Side-chain swaps in a nanobody against a PAAR domain-containing protein

The target was a PAAR domain-containing protein from Burkholderiaceae.

Target sequence: MKSPIRKGDKLQHGGEVSSGSPWTEFLSKPLARKGDDAICDLHGPTVIDEGADHFADRDNKPFALDGHRCACGCQLISSLQNVHIE

Starting nanobody, numbered sequentially rather than by an antibody scheme: EVQLVESGGGLVQPGGSLTLSCAASGFTSGINVMAWYRQAPGKKRELVAGIARGGPPLYMDSVKGRFTISRDNAKNSVYLQMNSLRAEDTAVYYCATDTSSTDGYRFIDDYDLWGQGTLVTVSS

Structure prediction before any mutation:
Amino acid sequence: MKSPIRKGDKLQHGGEVSSGSPWTEFLSKPLARKGDDAICDLHGPTVIDEGADHFADRDNKPFALDGHRCACGCQLISSLQNVHIE
Amino acid sequence: EVQLVESGGGLVQPGGSLTLSCAASGFTSGINVMAWYRQAPGKKRELVAGIARGGPPLYMDSVKGRFTISRDNAKNSVYLQMNSLRAEDTAVYYCATDTSSTDGYRFIDDYDLWGQGTLVTVSS
Repeated sequence: MKSPIRKGDKLQHGGEVSSGSPWTEFLSKPLARKGDDAICDLHGPTVIDEGADHFADRDNKPFALDGHRCACGCQLISSLQNVHIE
Repeated sequence: EVQLVESGGGLVQPGGSLTLSCAASGFTSGINVMAWYRQAPGKKRELVAGIARGGPPLYMDSVKGRFTISRDNAKNSVYLQMNSLRAEDTAVYYCATDTSSTDGYRFIDDYDLWGQGTLVTVSS
């Protein structure tokens, strides 16, 4: 579980992450954190409900990683599968 | 004046190791992001590894498990330990940073400060 999630990344059953960090970005897109908004095509509006144990934004929200889940249960899919965060 | 100076490049056999260093000088506050890039002849410059202040290192697939990035904030230096080197690692290696005073972490392709580069040649 290592690739970062950005605003606009997809959910496993469709939809996308709709908000992200006001400070932190990778290649011009904000990184997403636990608590950021998503729209799930199956379940409607939801929030990211998991985050990294050792990597948090300035407001202490853990950054979301590939495979982390939203409150609706759907997993996030990173658009940066070739990038790994230790 | 703000500078980045790379060192440690050289000629090495496949399977060998090198440590690259990037020393930063002239900075009055902490550096948020330091990144290593490389450019092989005829190819686009590509991100290799990066490290943000207070964050974990990141690596591209091509070097994960072989290269380790680290930083020494007391020396304003960043290191790239390169192990298990392959011919395809032959390139000029650059360190780069964003000199803007933003508080966030920005891993971008157009950093405003680059070192001169250090050549790594992996050849049998």

Every structure and binding outcome described here was predicted by computation, and none was measured.

The first mutant swapped P to D at position 56, in CDR2, and R to S at position 106, in CDR3. Predicted affinity fell, and the starting design remained the parent. P56 had rested against target H54, F55 and I85, while R106 had formed a salt bridge with target E25. The mutant could not be placed reliably on the target. A charge beside hydrophobic side chains and the loss of an ion pair were both plausible costs.

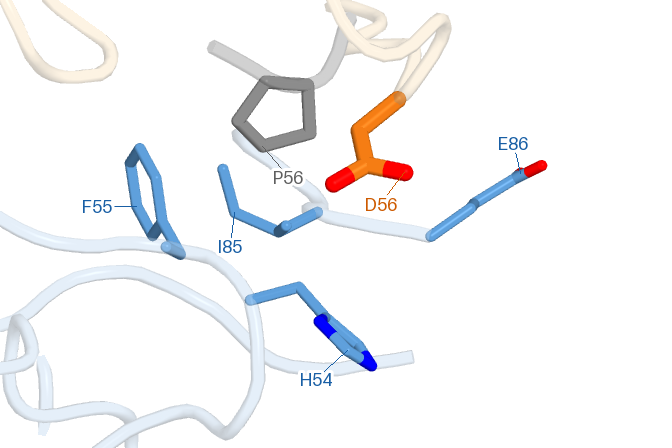
P to D at position 56, with the old side chain gray, the new one orange, and target H54, F55, I85 and E86 blue. In every panel, a dashed line is a polar contact in that particular model; only those that persist from model to model count as bonds in the text.

Swapping G to N at position 55 and D to E at position 103 left predicted affinity about the same, so the parent stayed. The glycine had only grazed target F55, whereas the asparagine lay against it and hydrogen-bonded to the backbone of target A56. The longer acid at 103 kept the salt bridge to target R58. Added contacts do not always bring a net gain.

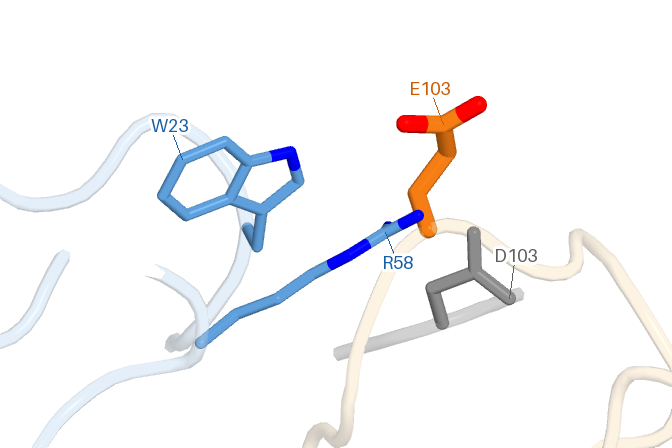
D to E at position 103, beside target W23 and R58.

On its own, P to I at position 56 was predicted to be tolerated, with no real gain, and was not kept. Isoleucine still met target H54 and F55 but lost contact with target I85. The proline ring thus seemed dispensable when another nonpolar side chain took its place.

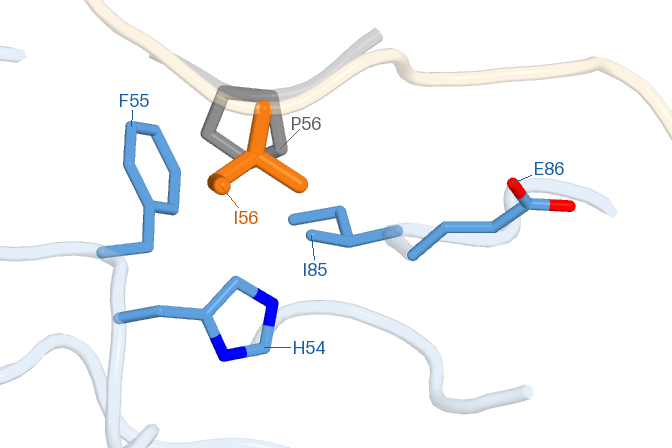
P to I at position 56, with target H54, F55, I85 and E86.

Two CDR3 swaps, Y to E at position 105 and D to F at position 109, were computed to be unfavorable and were dropped. Y105 had leaned on target T24 and F55 and bonded backbone to backbone with target E25, while D109 had only brushed target L27. No dependable arrangement emerged for the mutant. Losing the tyrosine's packing may have mattered, but either swap could have been responsible.

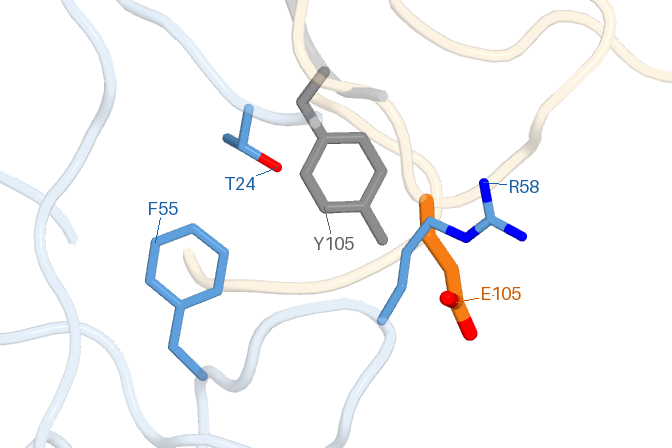
Y to E at position 105, laid onto the parent's pose near target T24, F55 and R58.

With L to I at position 58, in CDR2, predicted affinity rose sharply, and this mutant became the parent. Leucine had touched target F26, V83 and I85, and isoleucine retained F26 and I85, so the contacts alone did not explain the gain. Isoleucine branches closer to the backbone and favors an extended chain. That may have suited a stretch whose neighbors, binder P57 and Y59, were hydrogen-bonded to the target's backbone.

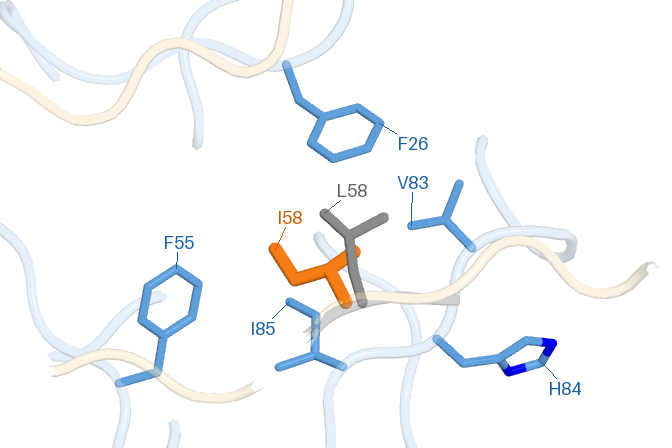
L to I at position 58, among target F26, F55, V83, H84 and I85.

A mutant with P to K at position 56 and P to A at position 57 came out far behind the new parent in the prediction. P56 had sat against target H54, F55 and I85, and P57 had shared a backbone hydrogen bond with target E86. The mutant's placement was uncertain. Lysine may have been a poor match for this largely nonpolar patch, and removing both prolines may have loosened CDR2.

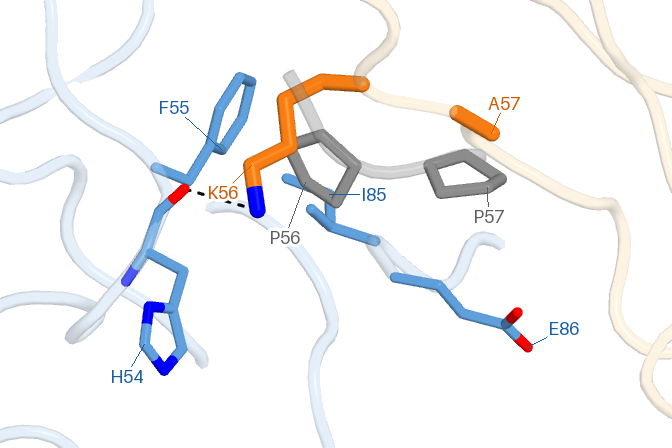
P to K at position 56 and P to A at position 57, with target H54, F55, I85 and E86.

Together, Y to H at position 59 and D to G at position 103 were predicted to stabilize the complex, and both were carried forward. Histidine preserved the backbone bond to target H84 and the contact with target E86, and added a hydrogen bond to the latter. Glycine gave up the salt bridge to target R58 and scarcely reached that residue. Elsewhere, binder A52 and F107 came to rest on target F55. A more flexible CDR3 may have settled better, though neither swap could be credited alone.

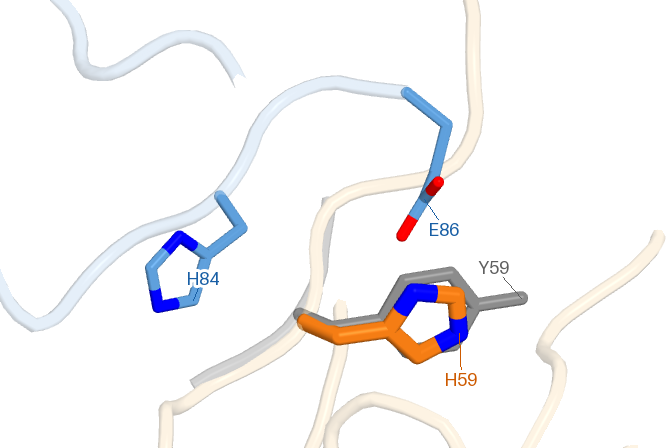
Y to H at position 59, next to target H84 and E86.

The next mutant combined P to L at position 56 with Y to D at position 105. It came out ahead in the prediction and became the parent. Leucine kept target F55 and I85 and exchanged target H54 for F63. Aspartate surrendered the tyrosine's contacts with target F55 and F63, held on to target T24 and E25, and formed a salt bridge with target R58. The swaps may have been complementary, with leucine covering aromatic surface that tyrosine had vacated.

The neighbors adjusted as well. Binder P57 traded its backbone bond to target E86 for contact with target F55, binder I58 shifted from target I85 to V83, and binder A52 left target F55.

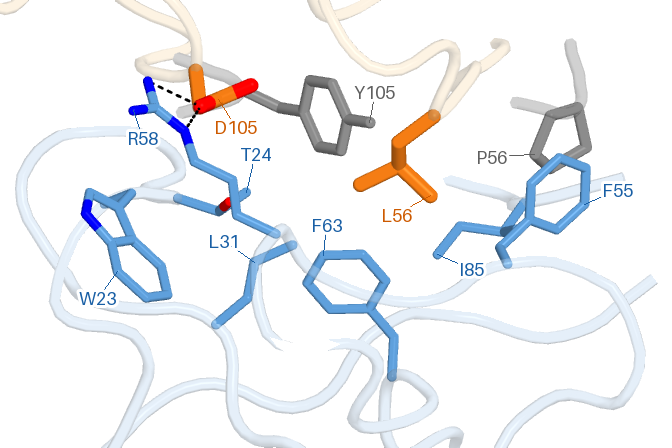
Y to D at position 105 and P to L at position 56, with target T24, F55, R58, F63 and I85.

Predicted affinity fell with L to F at position 56 and G to E at position 104, and neither was kept. Phenylalanine retained leucine's partners and also reached target T24 and L31. Glutamate, like the glycine before it, hardly met target R58, and it only skimmed target W23. The contacts did not explain the decline. The ring may have been too bulky, or CDR3 may have needed glycine's freedom at 104.

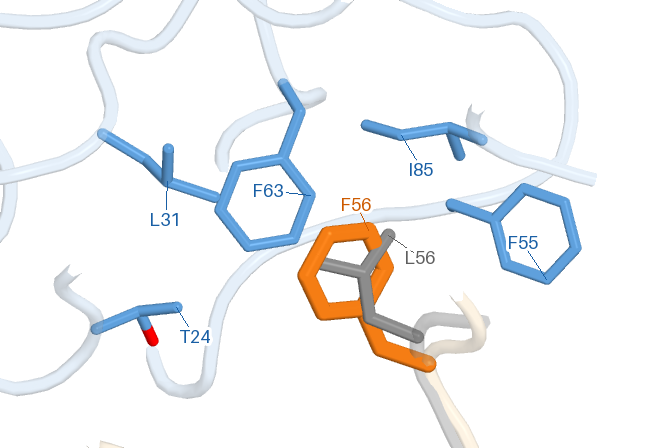
L to F at position 56, among target T24, L31, F55, F63 and I85.

Swapping P to K at position 57 and D to Y at position 109 was predicted to destabilize the complex, so the parent stood. Lysine left target F55 to lie against target E86 and bond with its backbone, while tyrosine touched target L27 as aspartate had. Binder I58 moved from target V83 to I85, and the backbones of binder G103 and D105 gained bonds to target R58 and W23, respectively. These additions may not have repaid the loss of proline's stiffness and packing, although the tyrosine could also have contributed.

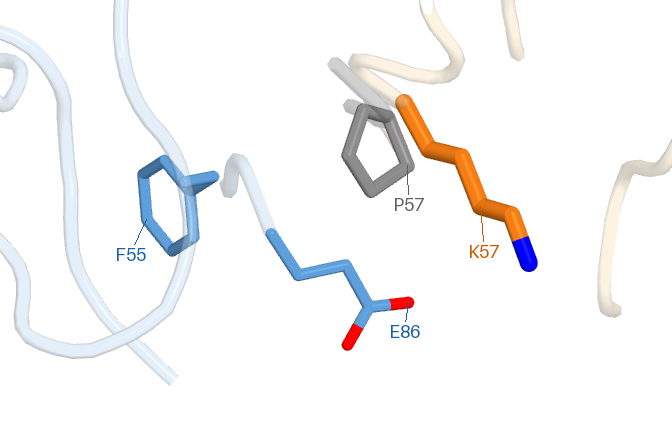
P to K at position 57, beside target F55 and E86.

The pairing of H to K at position 59 with F to H at position 107 was computed to be strongly unfavorable and was discarded. In the parent, H59 had bonded to the backbone of target H84. F107 had lain against target F26, with backbone bonds to target E25 and L27 on either side. The mutant gave no trustworthy binding geometry. Since both new residues could in principle form the same backbone bonds, the side chains were the likelier cause, perhaps the more polar ring at 107.

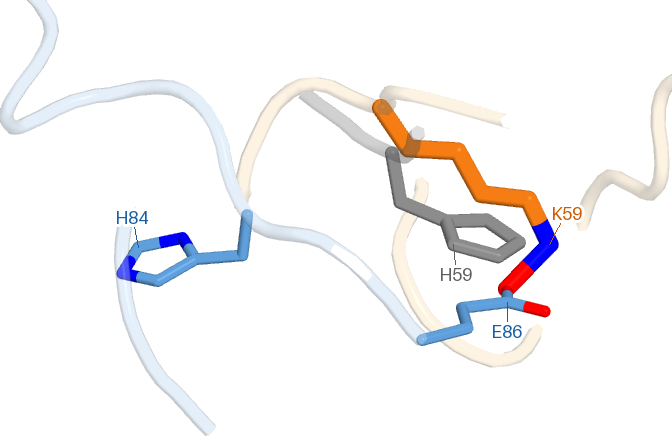
H to K at position 59, with target H84 and E86.

With L to V at position 56 and D to E at position 105, predicted affinity fell steeply, and the parent was retained. The shorter valine met target F55 and I85 but no longer reached F63. Glutamate made backbone bonds to target W23 and E25, but lost the contact with target T24 and the salt bridge to target R58. Both swaps conserved chemical character, which suggested that length and shape mattered at one or both sites.

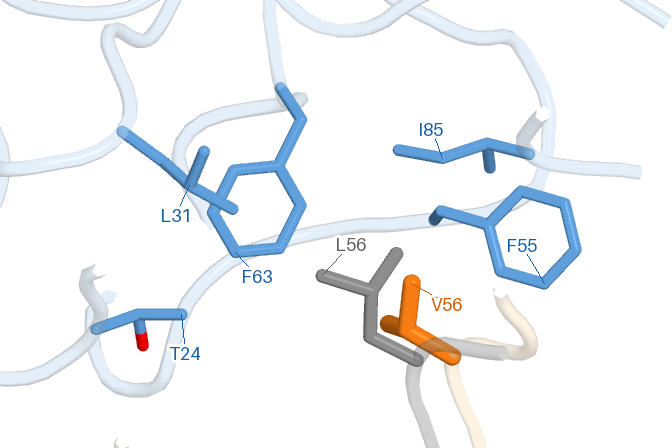
L to V at position 56, among target T24, L31, F55, F63 and I85.

Changing D to P at position 105 and F to M at position 107 was predicted to be highly damaging, and the mutant was set aside. Its position on the target was unresolved, leaving only the old contacts as a guide. Proline has neither a charge to pair with target R58 nor an amide hydrogen to offer the target's backbone near E25. Methionine would also replace the flat ring against target F26 with a flexible chain.

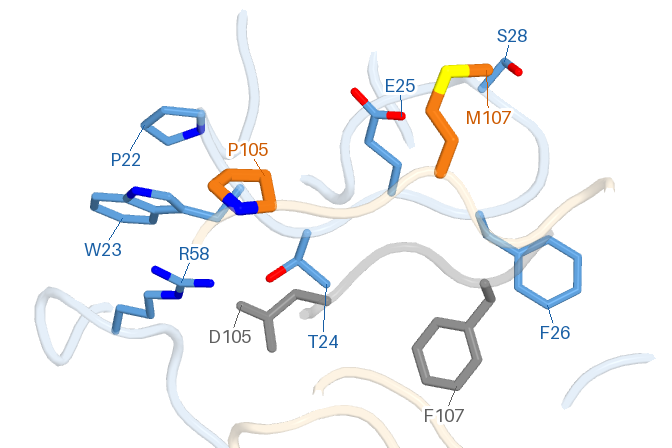
D to P at position 105 and F to M at position 107, laid onto the parent's pose near target W23, T24, E25, F26 and R58.

The single swap of S to N at position 101 was computed to be neutral and was not adopted. Neither side chain had a lasting contact with the target, so this part of CDR3 probably had little to gain or lose from a small polar exchange.

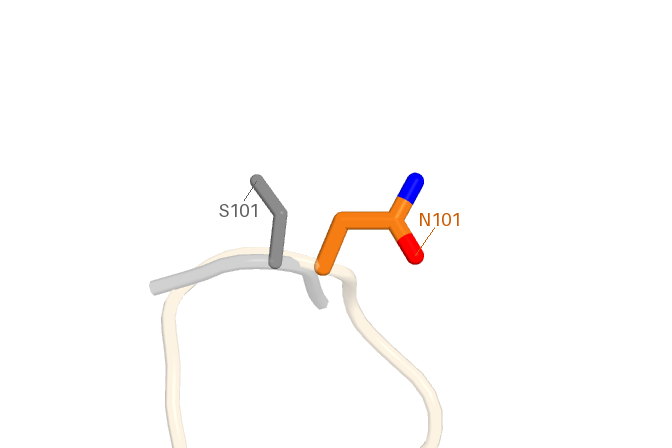
S to N at position 101, with no target residue close enough to be drawn.

By itself, F to K at position 107 made predicted affinity fall sharply, and phenylalanine stayed. The prediction found no convincing fit for the mutant. This time the loss could be assigned to position 107 alone. A flexible, charged lysine was presumably a poor substitute for the ring against target F26, and that packing may also have supported the backbone bonds to target E25 and L27.

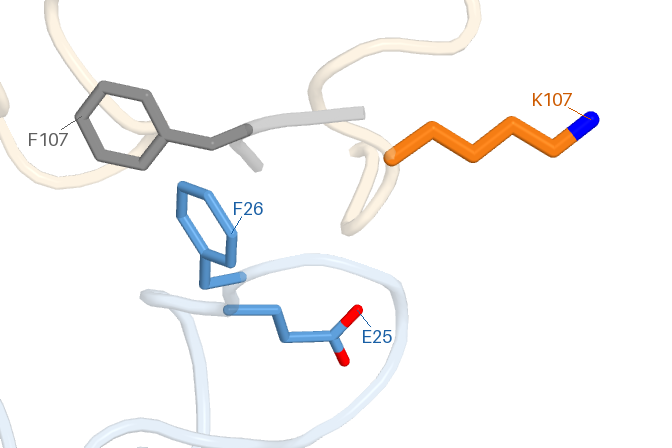
F to K at position 107, laid onto the parent's pose beside target E25 and F26.

A mutant carrying I to L at position 108 came out about level in the prediction, leaving the parent unchanged. Both residues made only glancing contact with target L27. The choice between these isomers had mattered greatly at binder position 58, but seemed unimportant at the rim of the interface.

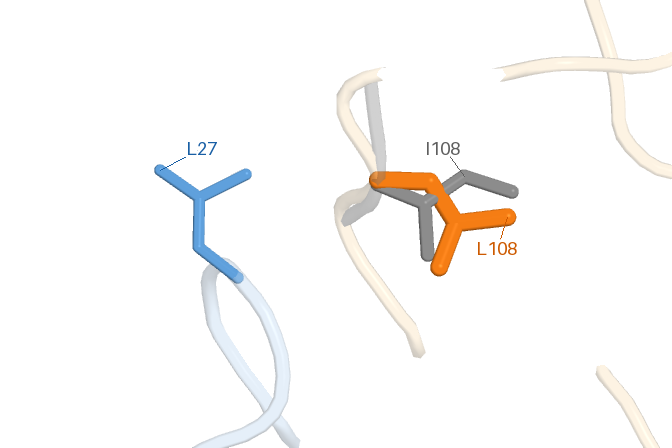
I to L at position 108, near target L27.

Combining I to L at position 58 with F to A at position 107 was predicted to destabilize the complex severely, and neither swap was kept. Leucine added target P4 and I85 to the existing contacts with F26 and V83. Alanine lost target F26 and the backbone bonds to E25 and L27, and merely grazed target S28. The nanobody shifted: its D105 let go of target T24 and E25, its K64 left target M1, and its R53 met target R58. Given the earlier single swaps at 58 and 107, both changes probably contributed.

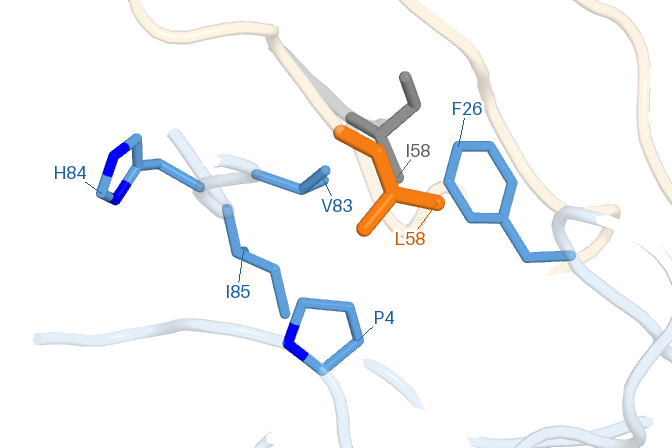
I to L at position 58, among target P4, F26, V83, H84 and I85.

The CDR2 swaps G to A at position 55 and P to L at position 57 came out far behind in the prediction and were dropped. Position 55 went from brushing target F55 to brushing target E86. Leucine lost proline's contact with target F55 and bonded to the backbone of target E86, while binder G103 and D105 gained bonds to target R58 and W23. The resemblance to the mutant with lysine at 57 pointed again to a role for proline, though losing glycine could also have strained the loop.

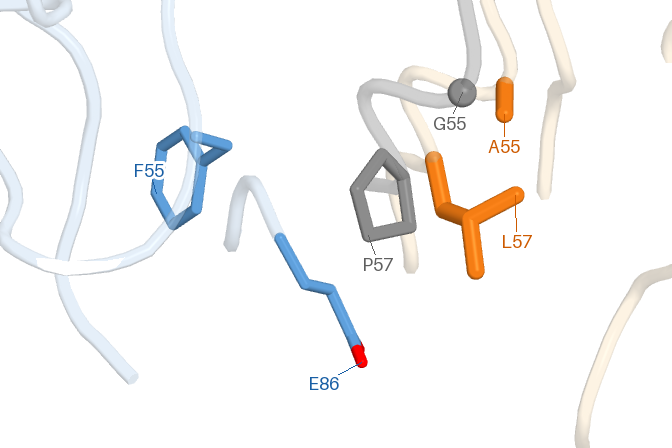
P to L at position 57 and G to A at position 55, with target F55 and E86.

Swapping H to Y at position 59 and S to D at position 101 was predicted to be advantageous, and this mutant became the parent. Tyrosine kept the backbone bond to target H84 and added packing against target M1 and E86. Aspartate, like serine, found no steady partner, while binder D105 gained a backbone bond to target W23. The larger ring may have helped in this setting, but histidine had been part of an earlier favorable pair, and neither comparison isolated position 59.

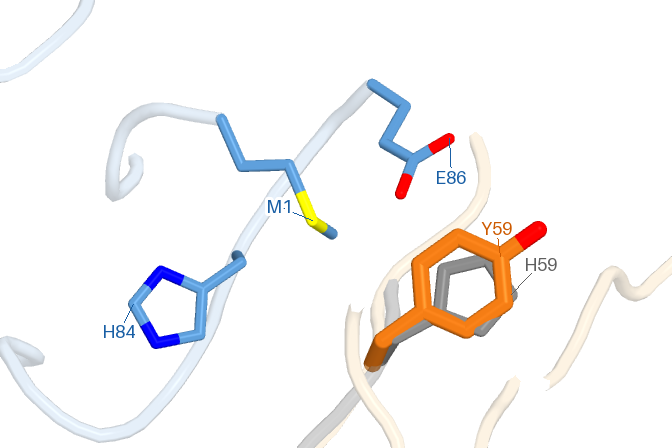
H to Y at position 59, beside target M1, H84 and E86.

That mutant was the best of the series, far ahead of the start in the prediction and with a confidently modelled interface. It differed from the start by P to L at position 56, L to I at position 58, S to D at position 101, D to G at position 103 and Y to D at position 105.

Final nanobody: EVQLVESGGGLVQPGGSLTLSCAASGFTSGINVMAWYRQAPGKKRELVAGIARGGLPIYMDSVKGRFTISRDNAKNSVYLQMNSLRAEDTAVYYCATDTSDTGGDRFIDDYDLWGQGTLVTVSS

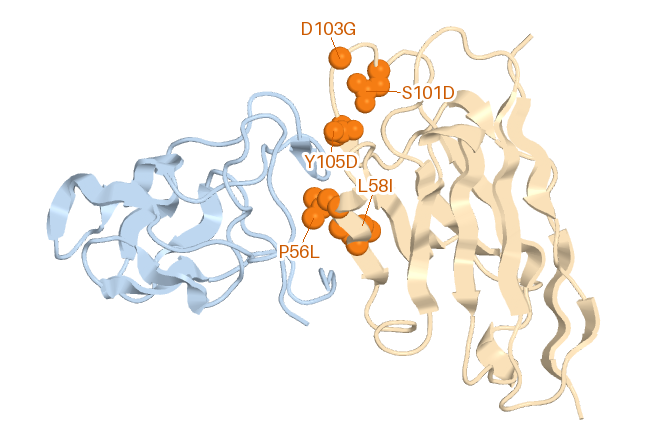
The whole final complex, with the target pale blue, the binder pale orange and the side chains that differ from the start as orange spheres.

The predictions favored a binder that paired its backbone with two stretches of the target and covered the nearby hydrophobic surface. Binder Y59 and framework residue D61 bonded to target H84 and N82, flanked by binder M60 on target V83 and binder K64 on target M1 and H84. In CDR3, D105 and F107 bonded along target W23, E25 and L27, with binder R106 lying against target E25.

The clearest side-chain preferences, each backed by a single swap, were isoleucine over leucine at binder position 58 and phenylalanine over lysine at 107, both against target F26. Paired swaps suggested a medium-sized nonpolar residue at 56, with leucine reaching target F55, F63 and I85, along with proline at 57. They also pointed to a short acid at 105 and glycines at 103 and 104, all engaging target R58. Tyrosine and histidine each served at 59, and conservative swaps at 101 and 108 made little difference.

The predictions argued against charged residues at binder position 56, replacing P57, lengthening D105 or turning it into proline, and above all giving up F107, since every mutant that did so fell far behind. A longer list of contacts was not in itself a sign of higher predicted affinity.